# Tuning an antibody Fv against PrtN

Our target was the pyocin activator protein PrtN, from Morganellaceae.

Here is its sequence: MNTVFLLMAEFETATIPLSDIAERYLGMKPATAEQKASLGLLPLPTFRCNDSQKSPRMVHVSDLATLIDTKRKESKDAMDYVSRKNRTKNKAVHQ

And here is the starting Fv, numbered sequentially along each chain: VH: QVQLQQSGPELVRPGVSVKISCKGSGYTFTDYFMHWVKQSHAESLEWIGVIDPENGIVNYNQKFKDKATMTVDISSSTAYLELARLTSEDSAIYYCARDTNTYNAFDYWGQGTLVTVSS VL: DIVMTQTPKFLLVSAGDKVTITCKASQSIGKDLTWYQQKPGQSPKLLIYYTSNRHTGVPDRFTGSGYGTDFTFTISTVQAEDLAVYFCQQTDTAPFTFGGGTKVEIK

Co-folded model of the target and the binder:
């Protein structure tokens, strides 16, 4: 299942306000996300869609999808490592 | 009470690297972002970058990404700026500065570390 | 990068004069503008953040205003101890660029 497609089903837009994903996907309050966005310390890019002085910061759905897919791969790799280590430990016990 | 104490002046030859320290005291070191600023002339301040001391995540000004390396040692409440392959253009005063974490203003600054690169 | 254009570069004034310094951003930064004072031989000191908020201990004679791209810093009645270089800085988007500075001298 394509993560971009699933996110489009949730948000119904390609450009999502940073405040809408701060808590669920970044685990931080919207104000904290805004500060980290200005500092360039978020794990995904943000932008403003126009030159308005108060236009909200947005994320692109594909960048959010990339973040999700990267975290999922990291967790799967960690699980595969633990499974391989447990198999090695079990072989040592049988020797 | 809050204090940022930087290491002393450096006089070095071109091509050498230097590492500047900035020890924070009087506050919880990991609660505040740390910035580094270059002053090459009395009317020239340049933002080098920011480090989150809690996790070591950095953002560099693109101009400095191949020159500067920012790190922290949480156990000693010390931030570091390493400058590589120094040239005369790197001669400047370097400051660490603490972010207020509201509006990203720098409320406390180190005393500055003079780096002089002489041929 | 957001370019901050600070004018004037130099002011020679008498004690009691009004000082006005302007900063213009190359794109909108909302109210994310900070003013610093640097006296000779010292580190910069925070004066005003978020366009108009005075930092703790900053005298009332220092004020700031503006929005978007055009910002103004004012010293209503300049004192001898205000001899310094003044800098604006945008904090909307990294890199957090500074203005070119304004040297204020008191005659």
């Amino acid at each position: 299942m394509n993560t971009v497609f699933l996110l489009m089903a949730e948000f119904e837009t390609a450009t999502i306000p940073l405040s809408d994903i701060a808590e669920r996907y970044l685990g931080m309050k919207p104000a904290t996300a805004e500060q980290k966005a200005s500092l360039g310390l978020l794990p995904l890019p943000t932008f403003r869609c126009n030159d308005s002085q108060k236009s909200p910061r947005m994320v692109h759905v594909s960048d959010l999808a990339t973040l999700i897919d990267t975290k999922r791969k990291e967790s799967k790799d960690a699980m595969d490592y633990v499974s391989r280590k447990n198999r090695t430990k079990n072989k040592a016990v049988h020797q | 009470q809050v204090q940022l104490q930087q290491s002393g002046p450096e006089l070095v030859r071109p091509g050498v690297s230097v590492k500047i320290s900035c020890k924070g005291s009087g506050y919880t070191f990991t609660d505040y972002f740390m910035h580094w600023v270059k002053q090459s002339h009395a009317e020239s301040l340049e933002w080098i970058g920011v480090i989150d001391p809690e996790n070591g995540i950095v953002n560099y000004n693109q101009k400095f990404k191949d020159k500067a390396t920012m790190t922290v040692d949480i156990s000693s409440s010390t931030a570091y700026l390493e400058l590589a392959r120094l040239t005369s253009e790197d001669s400047a005063i370097y400051y660490c500065a603490r972010d207020t974490n509201t509006y990203n203003a720098f409320d406390y600054w180190g005393q500055g570390t003079l780096v002089t690169v002489s041929s | 990068d957001i370019v901050m254009t600070q004018t004037p570069k130099f002011l020679l004034v008498s004690a009691g004069d009004k000082v006005t310094i302007t900063c213009k951003a190359s794109q909108s930064i909302g109210k994310d503008l900070t003013w610093y004072q640097q006296k000779p031989g010292q580190s910069p000191k925070l004066l005003i953040y978020y366009t108009s908020n005075r930092h703790t201990g900053v005298p009332d004679r220092f004020t700031g205003s503006g929005y978007g791209t055009d910002f103004t810093f004012t010293i209503s009645t300049v004192q001898a101890e205000d001899l310094a270089v003044y800098f604006c800085q945008q904090t909307d988007t990294a890199p957090f660029t500074f203005g070119g500075g304004t040297k204020v001298e008191i005659k």

Every structure and every effect on binding described here came from computational prediction, and none was measured in a laboratory.

## Trial 1

We began with H:Ile57→Gln, L:Gly30→Tyr and L:Thr93→Ile, where H: and L: mark the binder's heavy and light chains; target residues go unprefixed. H:Ile57 had only grazed Leu41, L:Gly30 had brushed Gln53, and L:Thr93 had lightly touched Ser38 and Arg57.

The variant came out ahead in the prediction and became the baseline. H:Gln57 lay against Leu41 and hydrogen-bonded to its backbone. L:Tyr30 rested on Arg48 and Asp51 and bonded to Asn50's backbone, while L:Ile93 packed against Ser38. Nearby, L:Asp32 gained a salt bridge to Arg48. Filling out loose contacts probably helped, though no single mutation could claim the credit.

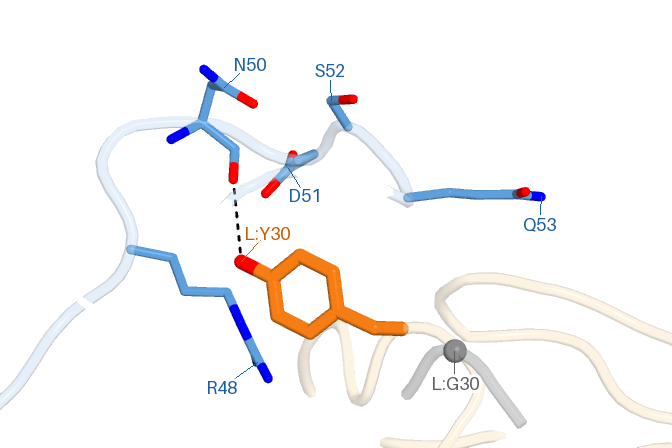
L:Gly30→Tyr, with the old residue gray, the new one orange, and target residues Arg48 and Asn50 through Gln53 blue. These views use one predicted model apiece and draw its polar contacts as dashes; some don't hold up in repeat predictions, and the text doesn't count them.

## Trial 2

Next came H:Asn59→Asp, H:Asp99→Ile and L:Thr91→Phe. H:Asn59 had hydrogen-bonded to Leu39's backbone and H:Asp99 to Gln35, while L:Thr91 had scarcely reached Ser38.

The prediction put this one far behind, with no reliable pose to inspect. One possible reason was that aspartate, unlike asparagine, cannot donate a hydrogen bond to a backbone carbonyl.

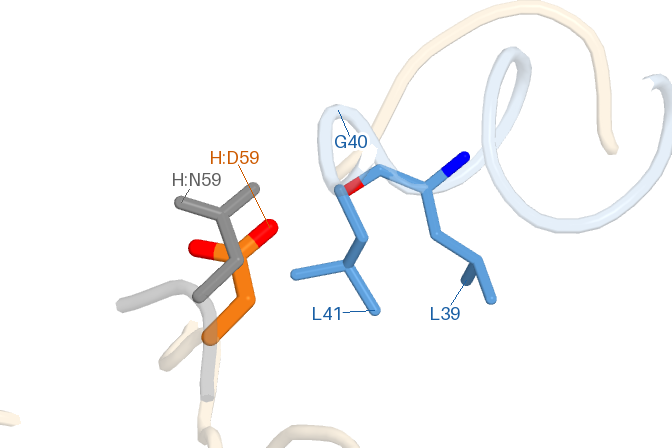
H:Asn59→Asp beside the target's Leu39, Gly40 and Leu41.

## Trial 3

This trial paired L:Ile93→Val with L:Phe96→Asp. Both old residues had leaned on Ser38, and the phenylalanine on Leu39 too.

The pair came out behind in the prediction. Valine hardly touched Ser38, and aspartate made no lasting target contact, although L:Asp32 gained a salt bridge to Arg57. Trading a ring for a small, charged group beside hydrophobic Leu39 was the likely cost.

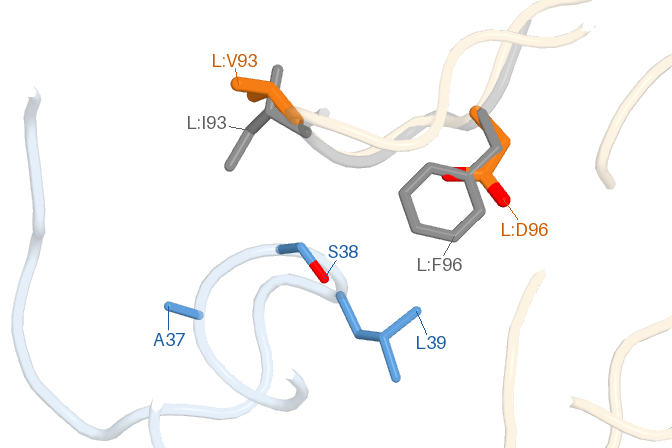
L:Phe96→Asp and L:Ile93→Val near the target's Ala37, Ser38 and Leu39.

## Trial 4

Then came H:Gln57→Glu and H:Asn59→Tyr. The glutamine had packed against Leu41 and bonded to its backbone; the asparagine had bonded to Leu39's backbone.

This variant finished far behind in the prediction and could not be placed with confidence. Removing both amides may have left that stretch of target backbone without well-positioned partners.

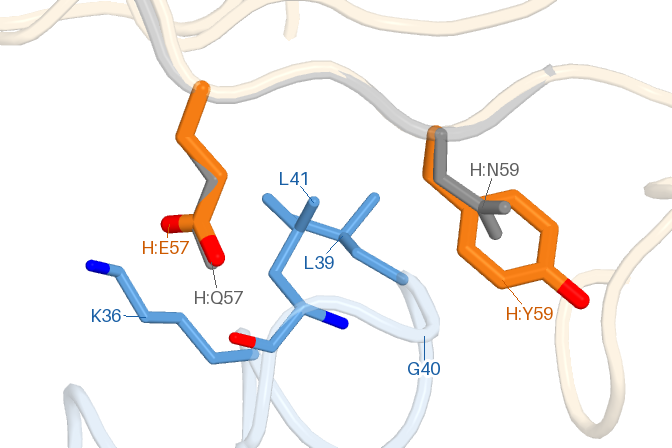
H:Gln57→Glu and H:Asn59→Tyr laid onto the baseline's pose, near Lys36 and Leu39 through Leu41.

## Trial 5

In CDR-H3, the mutations were H:Asp99→Met and H:Asn101→Leu. Both original residues had hydrogen-bonded to Gln35, and the asparagine had also packed against it.

Here the variant came out ahead in the prediction, and both mutations joined the baseline. Methionine settled against Gln35 and Leu39, while H:Thr100 and H:Leu101 bonded to Gln35 through their backbones. H:Asn104 lost its packing on Leu39. Plausibly, the pair added useful nonpolar contact while the loop's backbone kept Gln35 satisfied.

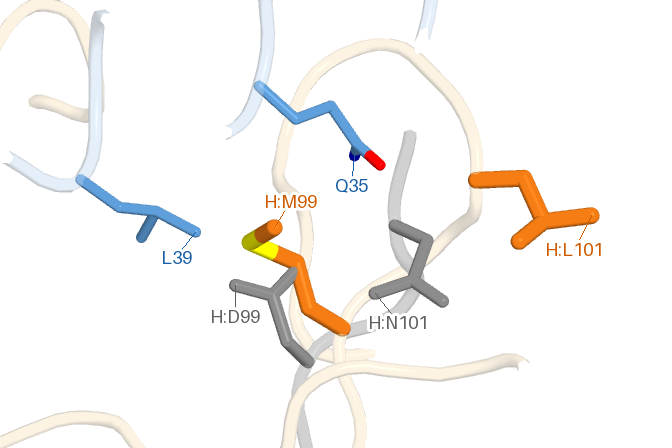
H:Asp99→Met and H:Asn101→Leu with the target's Gln35 and Leu39.

## Trial 6

The new baseline received H:Asn59→Leu and H:Thr100→Pro. The asparagine had bonded to Leu39's backbone, and the threonine's backbone to Gln35.

In the prediction, this combination fell far behind. Proline kept the bond to Gln35, but leucine merely packed against Leu39. The bonds from H:Gln57 to Lys36 and H:Leu101 to Gln35 disappeared, though H:Tyr103 picked up one to Gln35. The lost bond at H:59, a stiffened loop, or both could have been responsible.

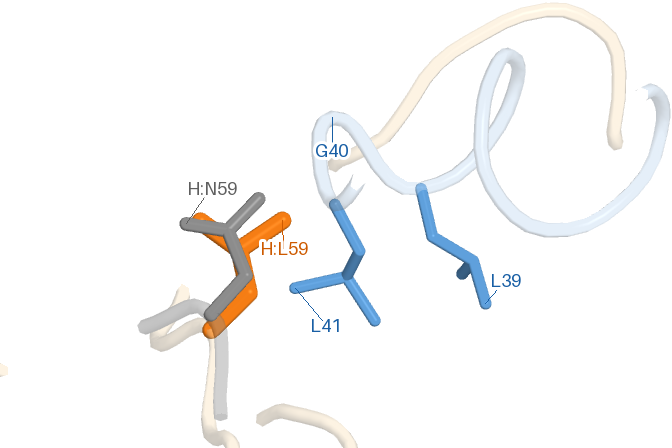
H:Asn59→Leu alongside the target's Leu39, Gly40 and Leu41.

## Trial 7

Three mutations arrived together: H:Phe33→Gln, H:Asn59→Glu and L:Tyr30→Phe. H:Phe33 had packed against Gln35, Lys36, Leu39 and Leu41, and H:Asn59 had bonded to Leu39's backbone. L:Tyr30 had engaged Arg48, Asp51 and Asn50's backbone.

They came out far behind in the prediction, without a trustworthy pose. Losing the ring at H:33 or the donor at H:59 seemed likelier causes than losing tyrosine's hydroxyl, but the trial could not separate them.

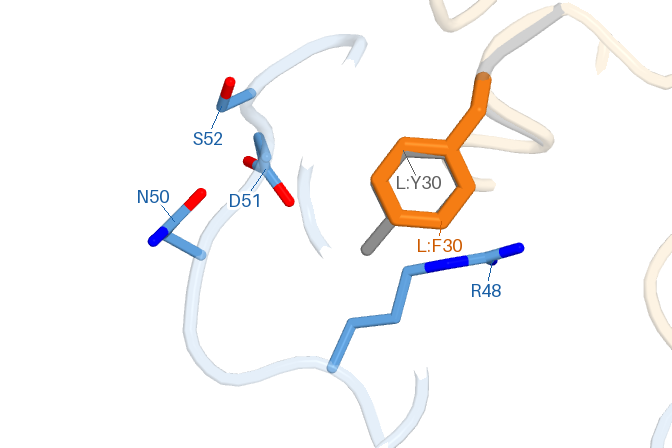
L:Tyr30→Phe superimposed on the baseline's pose, near Arg48, Asn50, Asp51 and Ser52.

## Trial 8

What about H:Met99→Asn with L:Phe96→Tyr? Methionine had rested on Gln35 and Leu39, and phenylalanine on Ser38 and Leu39.

The prediction had them about level, and the baseline stayed. Tyrosine preserved the ring's packing and added a hydrogen bond to Ser38, whereas asparagine only skimmed Gln35 and Leu39. A gain may have offset a loss, or neither change mattered much.

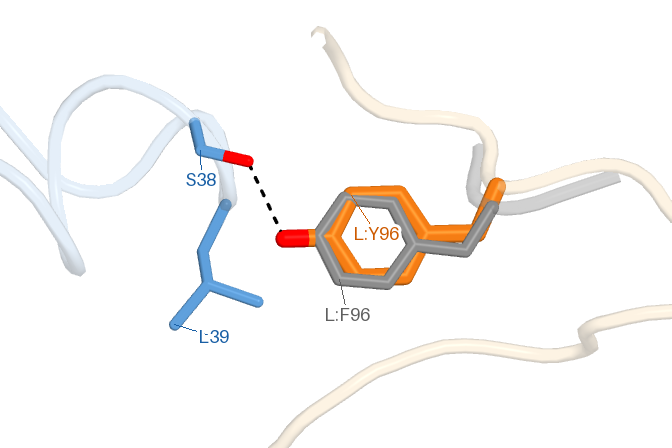
L:Phe96→Tyr next to the target's Ser38 and Leu39.

## Trial 9

This trial combined H:Val50→Ile, H:Leu101→Arg and L:Phe96→Lys. Valine had packed against Leu39, leucine's backbone had bonded to Gln35, and phenylalanine had covered Ser38 and Leu39.

The trio landed behind in the prediction. Isoleucine and lysine retained the packing, and lysine even bonded to Ser38. But arginine hardly reached Gln35, which also lost its packing with H:Met99 and its bond to H:Asn104. A looser hold on Gln35, or a charge beside Leu39, might explain the result.

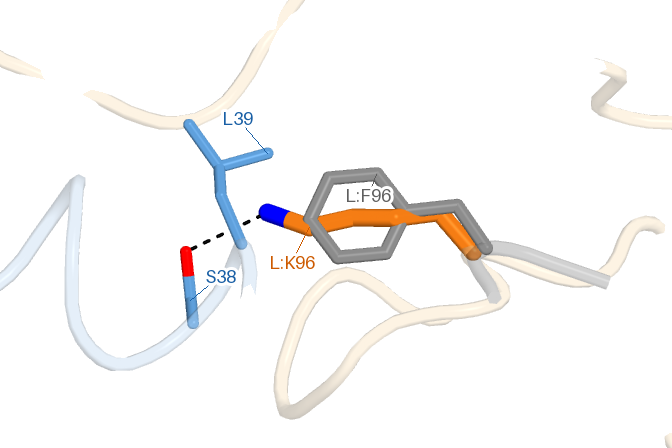
L:Phe96→Lys with the target's Ser38 and Leu39.

## Trial 10

Next were H:Phe33→Trp and H:Val50→Tyr. Both old side chains had met Leu39, with the phenylalanine also spanning Gln35, Lys36 and Leu41.

The prediction left this variant far behind and gave no dependable placement. Two larger side chains probably overcrowded the space around Leu39, though either alone might have fitted.

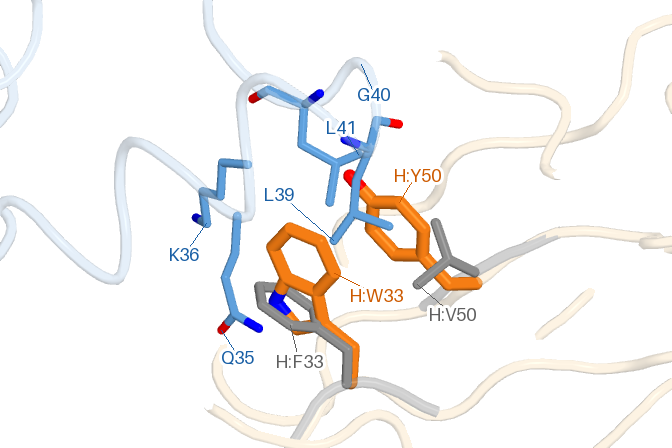
H:Phe33→Trp and H:Val50→Tyr laid onto the baseline's pose, near Gln35, Lys36, Leu39 and Leu41.

## Trial 11

Here the mutations were H:His35→Phe and L:Tyr30→Asp. Histidine had just brushed Leu39; tyrosine had lain against Arg48 and Asp51 and bonded to Asn50's backbone.

This design came out behind in the prediction. Phenylalanine now packed against Leu39, but aspartate kept only the Arg48 contact. Elsewhere, H:Gln57 lost its bond to Lys36 and L:Asp32 gained a salt bridge to Arg57. Placing a negative charge near Asp51 may have hurt, as may the extra bulk at H:35.

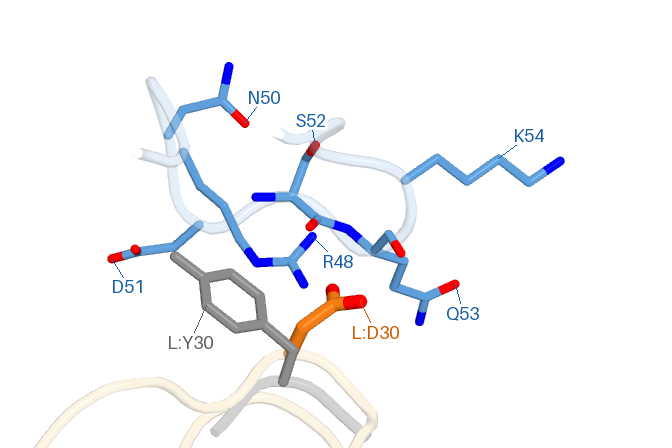
L:Tyr30→Asp beside the target's Arg48 and Asn50 through Lys54.

## Trial 12

Then came H:Asn59→Arg, L:Lys31→Ser and L:Ile93→Pro. Asparagine had bonded to Leu39's backbone, lysine had rested on Gln53, and isoleucine, in this baseline, had only grazed Ser38.

The result was roughly a tie in the prediction, so none was kept. Arginine maintained the backbone bond and added packing on Leu41, serine lost touch with Gln53, and proline still grazed Ser38. L:Tyr30's bond to Asn50 and L:Asp32's salt bridge were lost. Among the replacements at H:59, only arginine was seen to keep the backbone bond, which may be why it was tolerated.

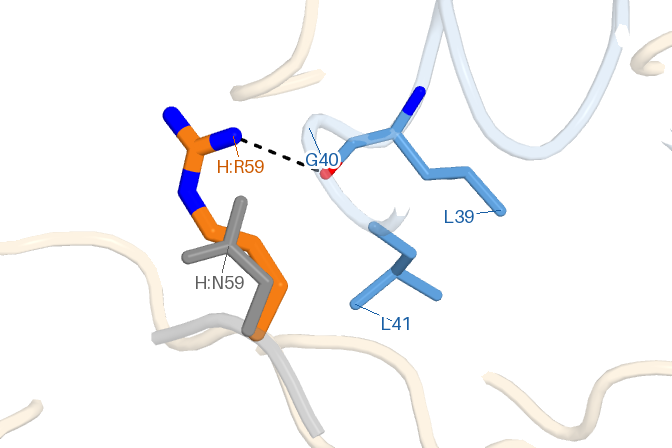
H:Asn59→Arg near the target's Leu39, Gly40 and Leu41.

## Trial 13

This trial brought H:Phe33→Arg, H:Asp52→Trp and L:Lys31→Val. Phenylalanine had spanned Gln35, Lys36, Leu39 and Leu41, aspartate had formed a salt bridge with Lys36, and lysine had contacted Gln53.

Together they came out far behind in the prediction, and no convincing pose emerged. The heavy-chain changes removed Lys36's acidic partner and put a positive charge beside it, a plausible source of repulsion.

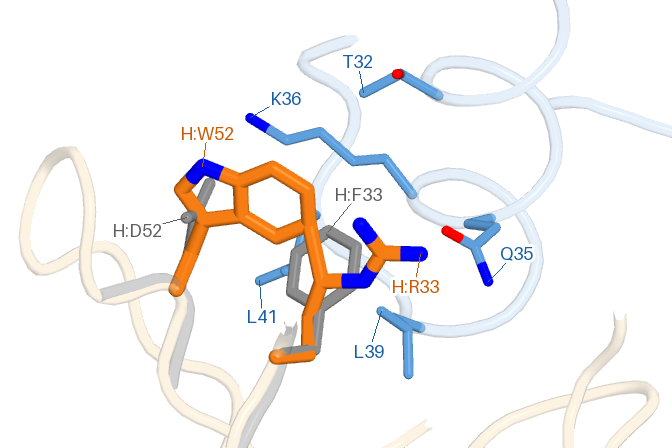
H:Phe33→Arg and H:Asp52→Trp overlaid on the baseline's pose, with Thr32, Gln35, Lys36, Leu39 and Leu41.

## Trial 14

The next set was H:Thr100→Asn, H:Leu101→Asn and L:Asp92→Leu. Both heavy-chain residues had bonded to Gln35 through their backbones. L:Asp92 had formed salt bridges with Arg48 and Arg57, and its backbone had bonded to Arg57.

The prediction ranked this set far behind, its pose unresolved. Since earlier baselines had carried asparagine at H:101, suspicion fell mainly on the lost salt bridges, although H:Asn100 could have contributed.

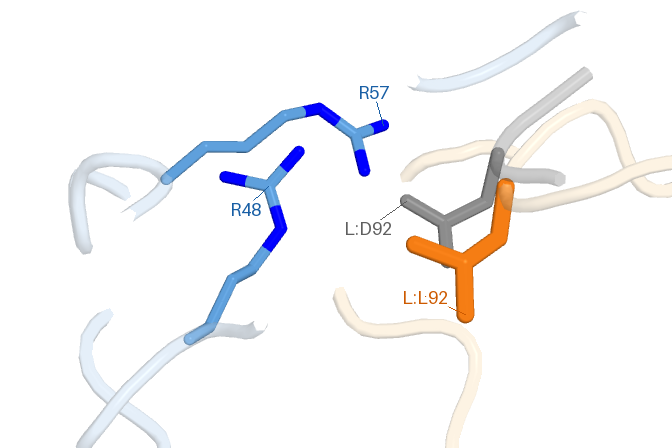
L:Asp92→Leu with the target's Arg48 and Arg57.

## Trial 15

In CDR-L1, L:Tyr30→His accompanied L:Asp32→Asn. Tyrosine had touched Arg48, Asp51 and Asn50's backbone, and aspartate had formed a salt bridge with Arg48.

The variant ran about even in the prediction, leaving the baseline unchanged. Histidine packed only against Arg48, which asparagine scarcely reached. The contacts did not explain why these losses cost so little.

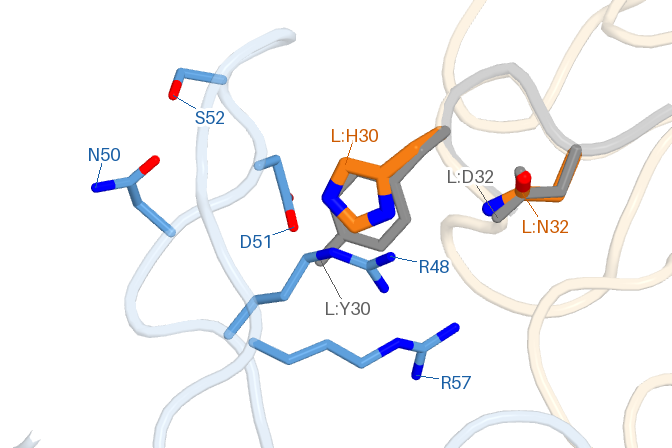
L:Tyr30→His and L:Asp32→Asn near the target's Arg48, Asn50, Asp51, Ser52 and Arg57.

## The final design and its lessons

The best design came from trial 5, carrying H:Ile57→Gln, H:Asp99→Met, H:Asn101→Leu, L:Gly30→Tyr and L:Thr93→Ile. It came out far ahead of the start in the prediction, with moderate confidence in its modelled interface.

Here is its sequence: VH: QVQLQQSGPELVRPGVSVKISCKGSGYTFTDYFMHWVKQSHAESLEWIGVIDPENGQVNYNQKFKDKATMTVDISSSTAYLELARLTSEDSAIYYCARMTLTYNAFDYWGQGTLVTVSS VL: DIVMTQTPKFLLVSAGDKVTITCKASQSIYKDLTWYQQKPGQSPKLLIYYTSNRHTGVPDRFTGSGYGTDFTFTISTVQAEDLAVYFCQQTDIAPFTFGGGTKVEIK

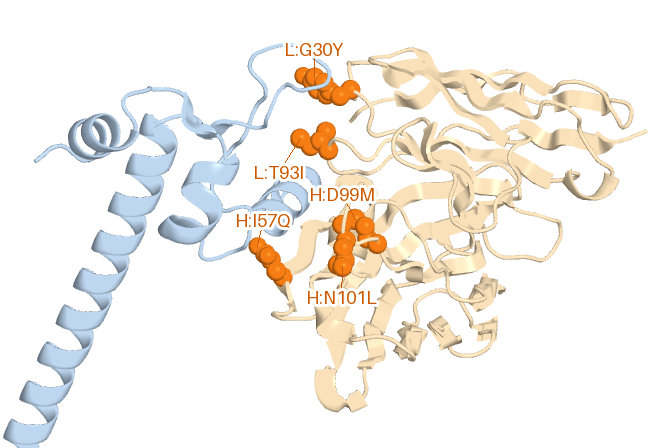
The whole final complex, with the target pale blue, the binder pale orange, and side chains that differ from the start as orange spheres.

So what did this target want? Around Gln35 through Leu41, the predictions favored snug, largely nonpolar packing: phenylalanine at H:33, a modest side chain such as valine at H:50, and phenylalanine or tyrosine at L:96. Methionine suited H:99 without appearing essential. Polar contacts surrounded that patch, with H:Gln57 and a donor at H:59 meeting the target backbone, H:Asp52 pairing with Lys36, CDR-H3 bonding to Gln35, and H:Asn104 and L:Ala94's backbone holding Ser38.

At Arg48 and Arg57, the predictions favored keeping an acid at L:92, whereas L:Asp32's salt bridge appeared dispensable. A ring, tyrosine or histidine, suited L:30, and the framework's L:Tyr67 held the loop from Asp51 to Gln53.

Because mutations always came in groups, the warnings remained inferences. The predictions went against designs that put a charge at L:96 or an acid at L:30, removed the ring at H:33, enlarged H:33 and H:50 together, or gave up the backbone bond at H:59 or the salt bridges at L:92.